# Nanobody mutations against a C39 peptidase domain protein

The target is a cysteine peptidase family C39 domain-containing protein from Gammaproteobacteria.

Target sequence, possibly a single domain of the protein: MDSCHKIDYGLYALEILAQYHNVSVNLEEIKHRFDTDGTGLGLTSWLLAAKSLELKVKQVKKTIDRLNFISLPALVWREDGRHFILTKVSKEANRYLIFDLEQRNPRVLEQSEFEALYQGHIIL

Starting nanobody, numbered sequentially along the chain: QLQLVESGGGLVQAGGSMRLSCAASRNVFLLEVGWHRQAPGKQRELVAKIVLIFTNYADSVKGRFTISRDNTKNTVYLQMNSLKVEDTAVYYCAAYDFSSDEDYWGQGTQVTVSS

Predicted complex (target, then binder):
Amino acid sequence: MDSCHKIDYGLYALEILAQYHNVSVNLEEIKHRFDTDGTGLGLTSWLLAAKSLELKVKQVKKTIDRLNFISLPALVWREDGRHFILTKVSKEANRYLIFDLEQRNPRVLEQSEFEALYQGHIIL
Amino acid sequence: QLQLVESGGGLVQAGGSMRLSCAASRNVFLLEVGWHRQAPGKQRELVAKIVLIFTNYADSVKGRFTISRDNTKNTVYLQMNSLKVEDTAVYYCAAYDFSSDEDYWGQGTQVTVSS
């Protein structure tokens, strides 16, 4: 865990999704408007920030077997703040391609690995 | 399949600037895209890469080179400033698709820095 400054992976995710949709984002302005206590964006604040950028987002609860039918990339929301981006699902291979925001690397996860990380909440 | 076509190489004087372009045949936002170079008699080395919003650079080019991407044009750029003779090499655009474990390479473009 970073001891000097808490990293807000939701803020990284917001920038990534905005760029994917060709939307410019000023992260300092977002932080000023939506992270007023400096502890990072909660789910509600994150959704408000994304909507202020005109991103069409909604949080849903979905079981893993429904994930191969959703539009990707999508942000997997975790209660501990260690969110990640789901970029591809291969149901035939039981493989999940994610982007690990902490390690800043893509990872290919097998079923059991993905089950260990996925808490049922995803932002479309 | 993914096709990559480099352009922008040529001759440039030391201290000068040059921008390389890598045109992709489809969107590459979710792929790792990078520039590699190979000087005569040397191994190919990574120069810069971009994955989503994150960039990485070889130590020898930090502060002089900038990688960027324009998603609307499916194009990745390498802006090279303060060029040195040791930057002389063939520069290759490469993309890696983690979902298929496949590498894609362009044909390369020559950059020659004269003193």
């Amino acid at each position: 865990m970073d001891s000097c400054h808490k990293i807000d992976y939701g803020l990284y995710a917001l920038e990534i999704l905005a760029q994917y949709h060709n939307v410019s984002v000023n992260l300092e302005e977002i932080k000023h408007r939506f992270d007023t206590d400096g502890t990072g964006l909660g789910l509600t604040s994150w959704l408000l920030a994304a909507k202020s950028l005109e991103l069409k987002v909604k949080q849903v609860k979905k079981t893993i077997d429904r994930l191969n039918f959703i539009s990707l990339p999508a942000l997997v929301w975790r209660e501990d703040g260690r969110h990640f981006i789901l970029t591809k699902v291969s149901k035939e291979a039981n493989r999940y391609l994610i982007f690990d925001l902490e390690q800043r690397n893509p990872r290919v996860l097998e079923q059991s690995e993905f089950e260990a990380l996925y808490q049922g909440h995803i932002i479309l | 399949q993914l096709q990559l076509v480099e352009s922008g190489g040529g001759l440039v004087q030391a201290g000068g600037s040059m921008r390389l372009s890598c045109a992709a045949s489809r969107n590459v936002f979710l792929l790792e895209v990078g520039w590699h170079r190979q000087a005569p008699g040397k191994q190919r080395e990574l120069v810069a890469k971009i994955v989503l919003i994150f960039t990485n650079y070889a130590d020898s080019v930090k502060g002089r080179f900038t990688i960027s991407r324009d998603n609307t044009k499916n194009t990745v750029y390498l802006q090279m400033n303060s060029l040195k003779v040791e930057d002389t090499a063939v520069y290759y655009c490469a993309a890696y698709d983690f979902s298929s474990d496949e590498d894609y390479w362009g044909q390369g473009t020559q950059v020659t820095v004269s003193s």

The structures here are computed, and every effect on binding is a prediction rather than a measurement.

Design 1. Phenylalanine 98 to alanine, in the binder's CDR3, is predicted to stabilize the complex. The phenylalanine rests against target Pro106, and alanine keeps that contact with only a methyl group. The ring therefore seems unnecessary and may be awkward to accommodate, although the contacts alone do not explain the gain. This design becomes the parent sequence.

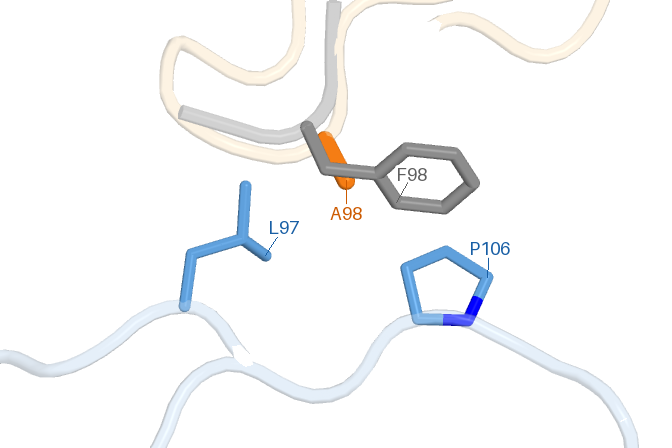
Phenylalanine 98 to alanine beside target Leu97 and Pro106, with the old side chain in gray, the new one in orange and target residues in blue. In every panel, a dashed line is a polar contact in that particular model; the text counts only contacts that most of the models share.

Design 2. With glutamate 32 to proline in CDR1 and aspartate 103 to threonine in CDR3, the nanobody is predicted to bind more tightly. Position 32 lies against target Pro106 before and after, while position 103 has no lasting contact in either form. Elsewhere, binder Leu30 gains target Tyr20 and Thr87, binder Thr72 reaches target Asn22, and binder Ser99 stops packing against target Lys88. Proline restricts the backbone and may settle CDR1 in a useful shape, but its effect cannot be separated from that of Thr103. Both mutations enter the parent sequence.

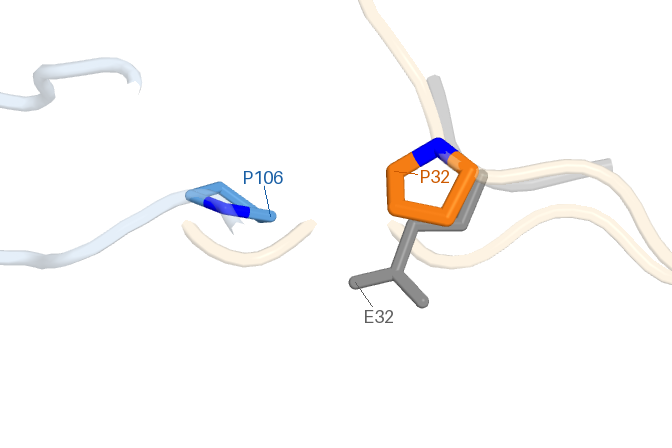
Glutamate 32 to proline beside target Pro106.

Design 3. Leucine 30 to phenylalanine, in CDR1, is predicted to destabilize the complex. The ring touches the same target residues as the leucine: Tyr20, Pro73 and Thr87. In these surroundings it appears to add bulk without finding new partners. The parent sequence is unchanged.

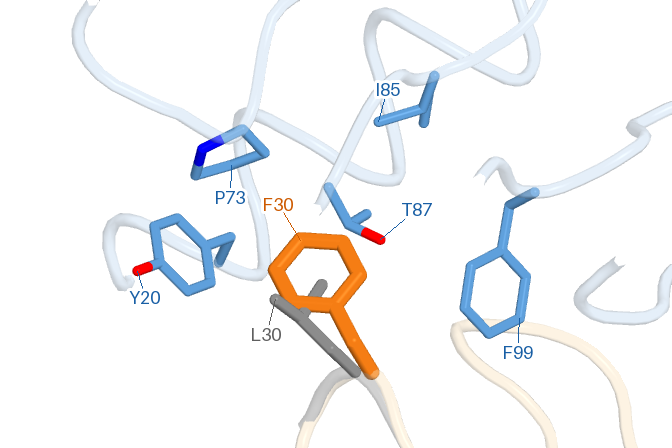
Leucine 30 to phenylalanine among target Tyr20, Pro73, Ile85, Thr87 and Phe99.

Design 4. Asparagine 27 to phenylalanine and leucine 30 to phenylalanine in CDR1, together with leucine 52 to alanine in CDR2, are predicted to stabilize the complex. Binder Phe27 meets target Tyr20, where the asparagine had no regular partner. Binder Phe30 keeps target Tyr20, Pro73 and Thr87 and now also reaches Ile16, Ile85 and Phe99, spanning helix and strand residues. Binder Ala52 still touches target Ile16 and Phe99, so a plausible reading is that the smaller side chain makes room for the ring on this shared hydrophobic surface. Binder Ile53 trades target Tyr12 for Gln19, binder Thr72 leaves target Asn22, and a hydrogen bond from binder Ser99 to target Lys88 is lost. All three mutations are carried forward.

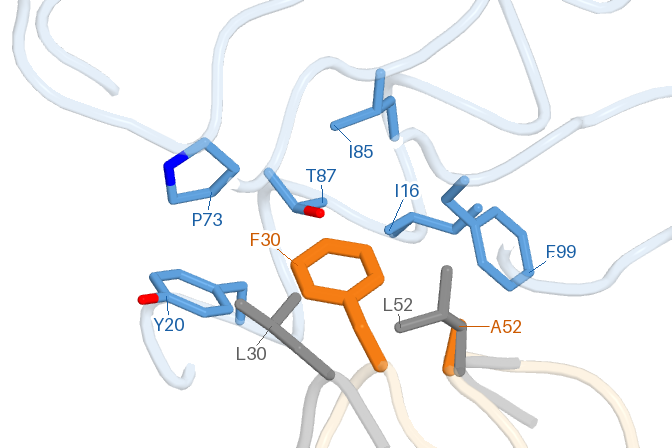
Leucine 30 to phenylalanine and leucine 52 to alanine, with target Ile16, Tyr20, Pro73, Ile85, Thr87 and Phe99.

Design 5. When alanine 52 reverts to leucine, the nanobody is predicted to bind more weakly. Leucine touches target Ile16 and Phe99 as alanine does, and binder Ile53 regains target Tyr12, but binder Phe30 loses target Ile16, Ile85 and Phe99. This supports the idea that positions 30 and 52 compete for space, which would also explain why Phe30 fares poorly alongside Leu52 in design 3. The parent sequence keeps Ala52.

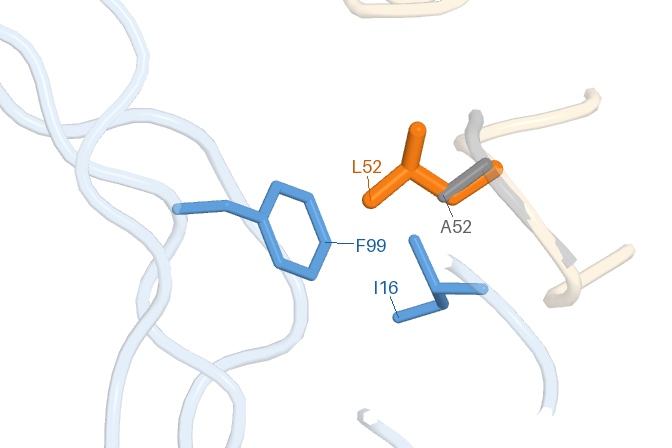
Alanine 52 to leucine next to target Ile16 and Phe99.

Design 6. Isoleucine 53 to phenylalanine and phenylalanine 54 to tyrosine, both in CDR2, are predicted to destabilize the complex. Position 53 stays on the target helix at Glu15, Ile16 and Gln19. Position 54 keeps target Phe99 and Arg104 but exchanges Tyr12 for Ile16. Binder Ala52 loses both target Ile16 and Phe99, suggesting that its enlarged neighbors hold it off the surface. Neither mutation is kept.

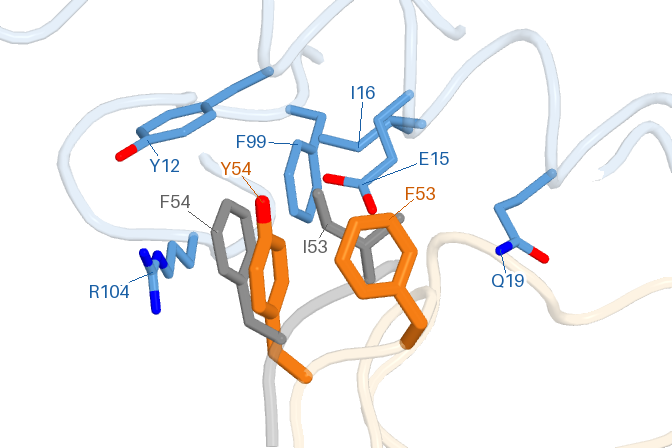
Isoleucine 53 to phenylalanine and phenylalanine 54 to tyrosine, with target Tyr12, Glu15, Ile16, Gln19, Phe99 and Arg104.

Design 7. Serine 99 to methionine, in CDR3, leaves predicted binding about the same. Serine only grazes target Lys88, Leu97 and Val108, whereas methionine lies against these and Arg95, with a backbone hydrogen bond to that arginine. The cost of ordering a long, flexible side chain may cancel the benefit of the added contact. The parent sequence retains Ser99.

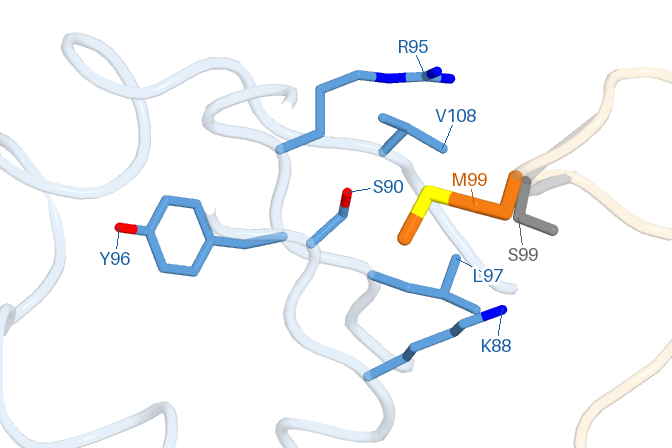
Serine 99 to methionine near target Lys88, Arg95, Leu97 and Val108.

Design 8. A nanobody carrying lysine 49 to glutamate and phenylalanine 54 to methionine, both in CDR2, is predicted to bind much more weakly. Binder Lys49 brushes target Asn105, and the glutamate has no persistent contact. Binder Met54 holds target Phe99 and Arg104 but loses Tyr12, and binder Ala52 parts from target Ile16. Removing a ring from among aromatic partners is a likely cost, though the charge reversal at position 49 may also contribute. Both mutations are dropped.

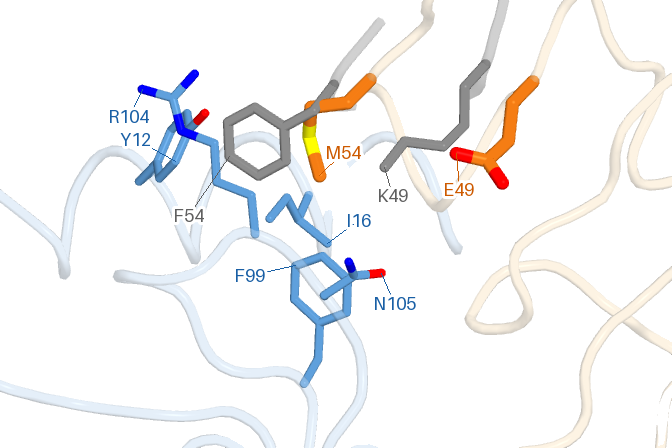
Lysine 49 to glutamate and phenylalanine 54 to methionine, with target Tyr12, Ile16, Phe99, Arg104 and Asn105.

Design 9. Phenylalanine 30 to tyrosine in CDR1, paired with phenylalanine 54 to tryptophan in CDR2, is predicted to destabilize the complex. Binder Tyr30 keeps every partner of the phenylalanine, and binder Trp54 adds target Ile16 to Tyr12, Phe99 and Arg104, so lost contacts do not explain the result. The hydroxyl may be poorly satisfied in a largely nonpolar site, or the indole may be too large for an easy fit. The parent sequence stays as it is.

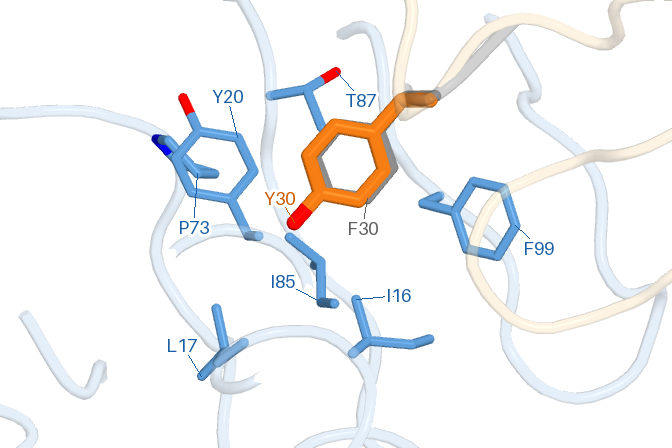
Phenylalanine 30 to tyrosine among target Ile16, Tyr20, Pro73, Ile85, Thr87 and Phe99.

Design 10. Combining phenylalanine 30 to tyrosine with alanine 52 to valine is predicted to destabilize the complex greatly. Both positions keep their partners, including the shared target Ile16 and Phe99, so the contacts give no direct explanation. Crowding is a reasonable inference, since both side chains grow where design 5 suggests space is limited. Neither mutation is carried forward.

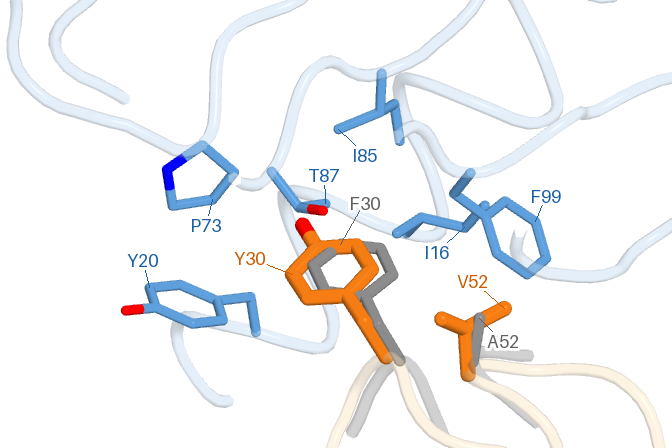
Phenylalanine 30 to tyrosine and alanine 52 to valine, with target Ile16, Tyr20, Pro73, Ile85, Thr87 and Phe99.

Design 11. Serine 99 to alanine makes little difference to the predicted stability of the complex. Alanine keeps the faint contacts with target Leu97 and Val108 and gives up the one with Lys88. Taken with design 7, this suggests that this CDR3 side chain contributes little, whether short or long. Ser99 remains in the parent sequence.

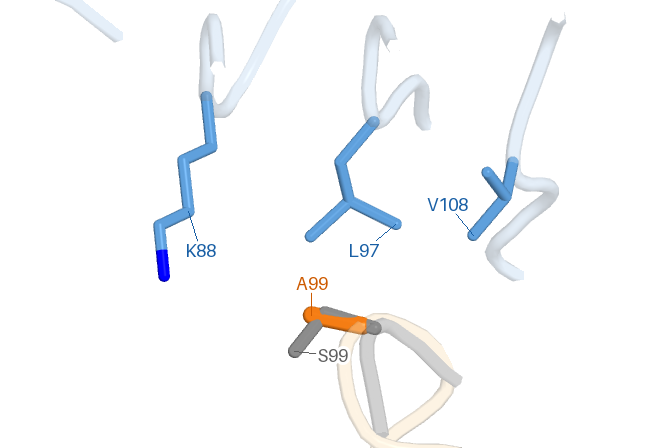
Serine 99 to alanine near target Lys88, Leu97 and Val108.

Design 12. With isoleucine 53 to valine in CDR2, the nanobody is predicted to bind about as tightly as the parent sequence. Valine sits against the same target residues, Glu15, Ile16 and Gln19. Both side chains are nonpolar and branch at the beta carbon, and the extra carbon of isoleucine appears dispensable. Ile53 is retained.

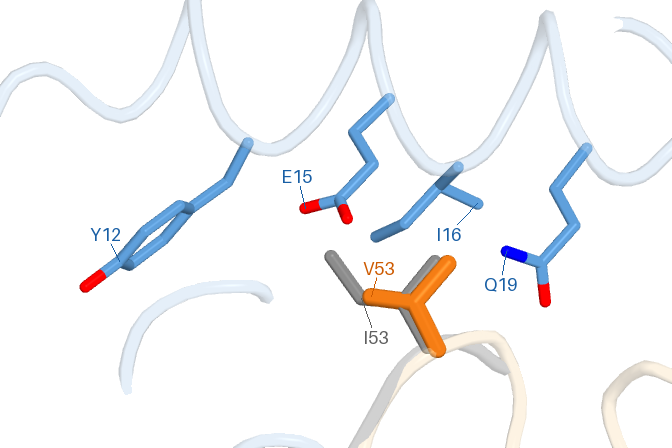
Isoleucine 53 to valine beside target Tyr12, Glu15, Ile16 and Gln19.

Design 13. Phenylalanine 29 to tyrosine in CDR1, with alanine 52 to arginine and phenylalanine 54 to tyrosine in CDR2, gives a nanobody predicted to bind far more weakly. In the parent sequence, Phe29 covers target Ile16, Gln19 and Tyr20, Ala52 meets target Ile16 and Phe99, and Phe54 meets target Tyr12, Phe99 and Arg104. The mutant cannot be placed reliably on the target, so its contacts are unknown. A long, charged arginine in the tight hydrophobic space at position 52 is a likely cause, but the tyrosines may share the blame. None of the three is kept.

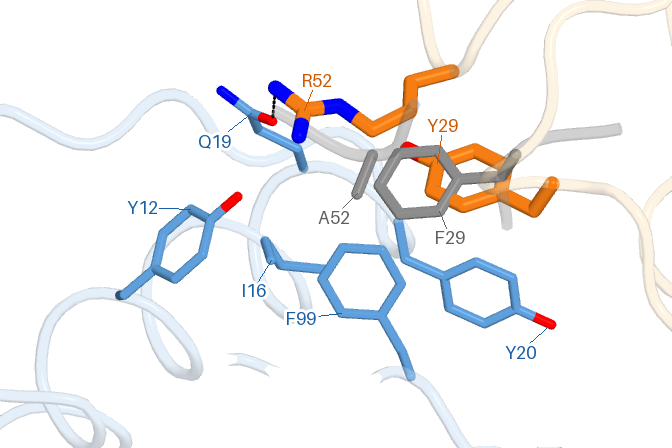
Phenylalanine 29 to tyrosine and alanine 52 to arginine, with target Tyr12, Ile16, Gln19, Tyr20 and Phe99.

Design 14. Isoleucine 53 to histidine is predicted to destabilize the complex. Histidine stays against target Glu15 and Ile16 and forms a hydrogen bond to the glutamate, but no longer touches Gln19. Binder Ala52 also loses target Phe99, and binder Phe54 loses target Tyr12. The new hydrogen bond apparently does not repay the disturbed packing along CDR2, and the mutation is discarded.

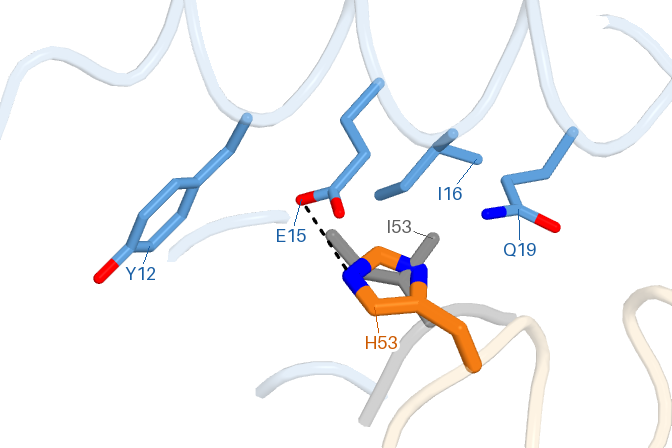
Isoleucine 53 to histidine beside target Tyr12, Glu15, Ile16 and Gln19.

Design 15. With isoleucine 53 to phenylalanine alone, the nanobody is predicted to bind much more weakly. The ring keeps target Glu15, Ile16 and Gln19, while binder Ala52 loses target Phe99. That is a small change in contacts for so large an effect, though it fits the idea that a ring here displaces the loop. The milder loss in design 6 hints that Tyr54 partly compensates in that combination. The parent sequence keeps Ile53.

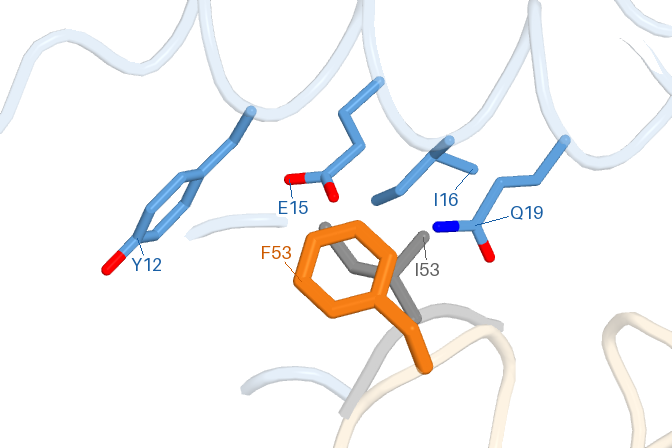
Isoleucine 53 to phenylalanine beside target Tyr12, Glu15, Ile16 and Gln19.

Design 16. Phenylalanine 29 to tyrosine and phenylalanine 54 to methionine are together predicted to destabilize the complex. Binder Tyr29 preserves the contacts with target Ile16, Gln19 and Tyr20 and adds a hydrogen bond to the Ile16 backbone. Binder Met54 keeps only target Arg104, losing Tyr12 and Phe99. As in design 8, the missing aromatic packing is a probable cost, and the effect of Tyr29 alone remains unknown. Both mutations are left out.

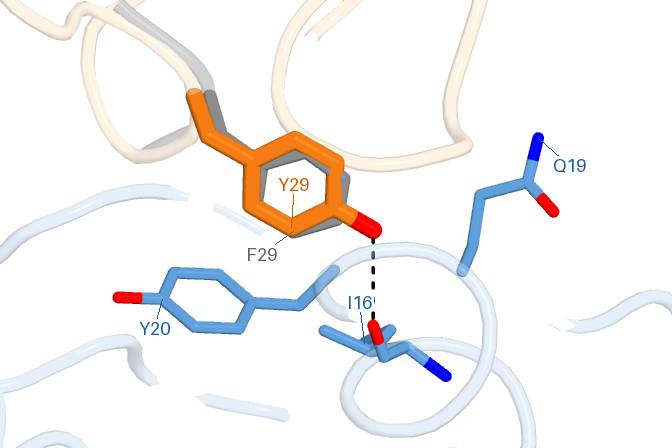
Phenylalanine 29 to tyrosine next to target Ile16, Gln19 and Tyr20.

Design 17. Alanine 52 to isoleucine in CDR2, with alanine 98 to methionine in CDR3, is predicted to destabilize the complex severely. Binder Met98 extends beyond target Pro106 to Leu97, Arg107 and Val108. Binder Ile52 keeps target Ile16 and Phe99, but binder Phe30 loses target Ile16, Ile85 and Phe99, just as it does with Leu52. The repeated pattern points to crowding from position 52, although a cost from Met98 cannot be excluded. The parent sequence is unchanged.

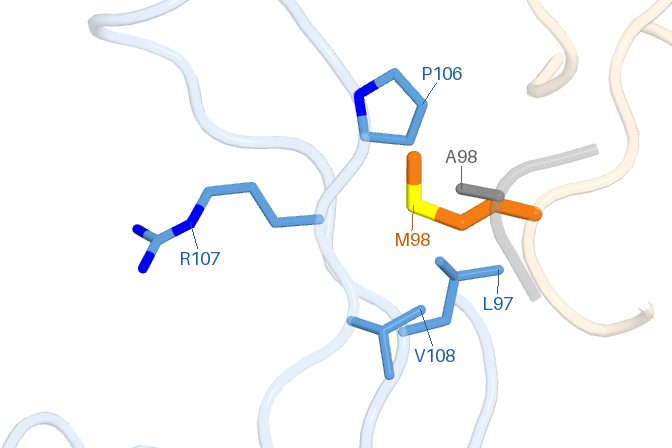
Alanine 98 to methionine near target Leu97, Pro106, Arg107 and Val108.

Design 18. Isoleucine 53 to glutamate yields a nanobody predicted to bind far more weakly. The glutamate forms a hydrogen bond to target Gln19, but loses Ile16 and brings its negative charge close to Glu15. Binder Ala52, Phe54 and Ala98 also lose target Ile16, Tyr12 and Pro106, respectively. Charge repulsion and reduced hydrophobic packing probably act together. The mutation is not kept.

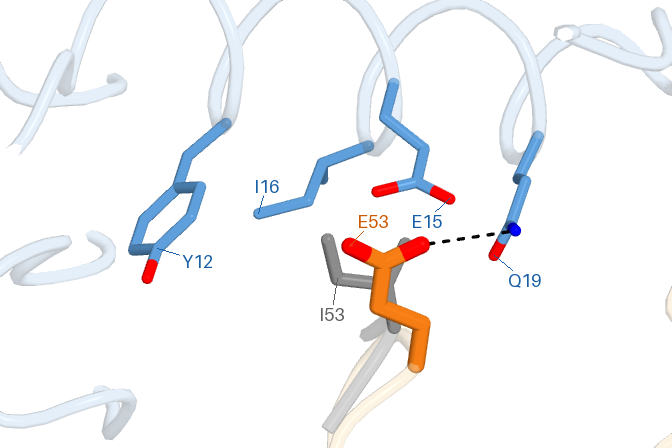
Isoleucine 53 to glutamate beside target Tyr12, Glu15, Ile16 and Gln19.

The best sequence overall is that of design 4, which differs from the start by Phe27, Phe30, Pro32, Ala52, Ala98 and Thr103. Its interface is modeled with confidence, and it is predicted to bind far more tightly than the starting nanobody.

Final sequence: QLQLVESGGGLVQAGGSMRLSCAASRFVFFLPVGWHRQAPGKQRELVAKIVAIFTNYADSVKGRFTISRDNTKNTVYLQMNSLKVEDTAVYYCAAYDASSDETYWGQGTQVTVSS

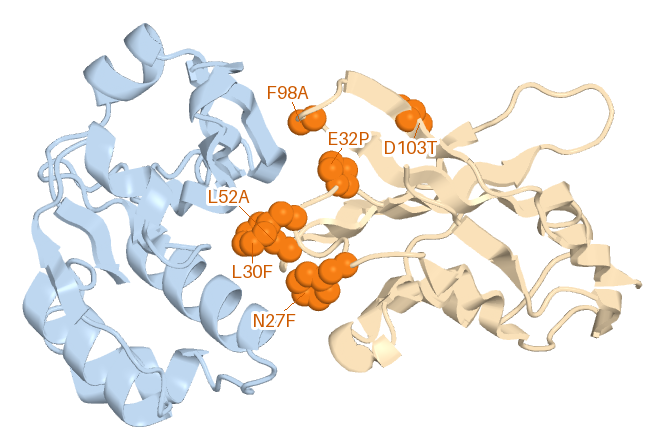
The whole final complex, with the target in pale blue, the binder in pale orange and the side chains that differ from the start as orange spheres.

The predictions favor a binder that covers the largely hydrophobic surface formed by the target's helix residues Tyr12, Ile16 and Tyr20 and its strand residues Ile85, Thr87 and Phe99. CDR1 and CDR2 carry most of this interface. The central pairing is phenylalanine at binder position 30 with alanine at 52, which appears to let the ring reach farther in. Binder Phe27 and Phe29 lie along the helix, binder Val51 touches target Phe99, and framework Asn71 forms a hydrogen bond to the backbone of target Gln19.

At binder position 53 the predictions favor a compact, branched, nonpolar side chain, either isoleucine or valine. At 54 they favor phenylalanine, although its replacements appear only alongside other mutations. Binder Pro32 and Ala98 meet target Pro106, with alanine preferred to phenylalanine at 98, while binder position 99 accepts serine, alanine or methionine about equally.

The predictions argue against enlarging binder position 52, placing a ring at 53, or bringing a negative charge next to target Glu15. Added contacts and hydrogen bonds bring no predicted gain in designs that also disturb the packing of binder positions 30, 52 and 54.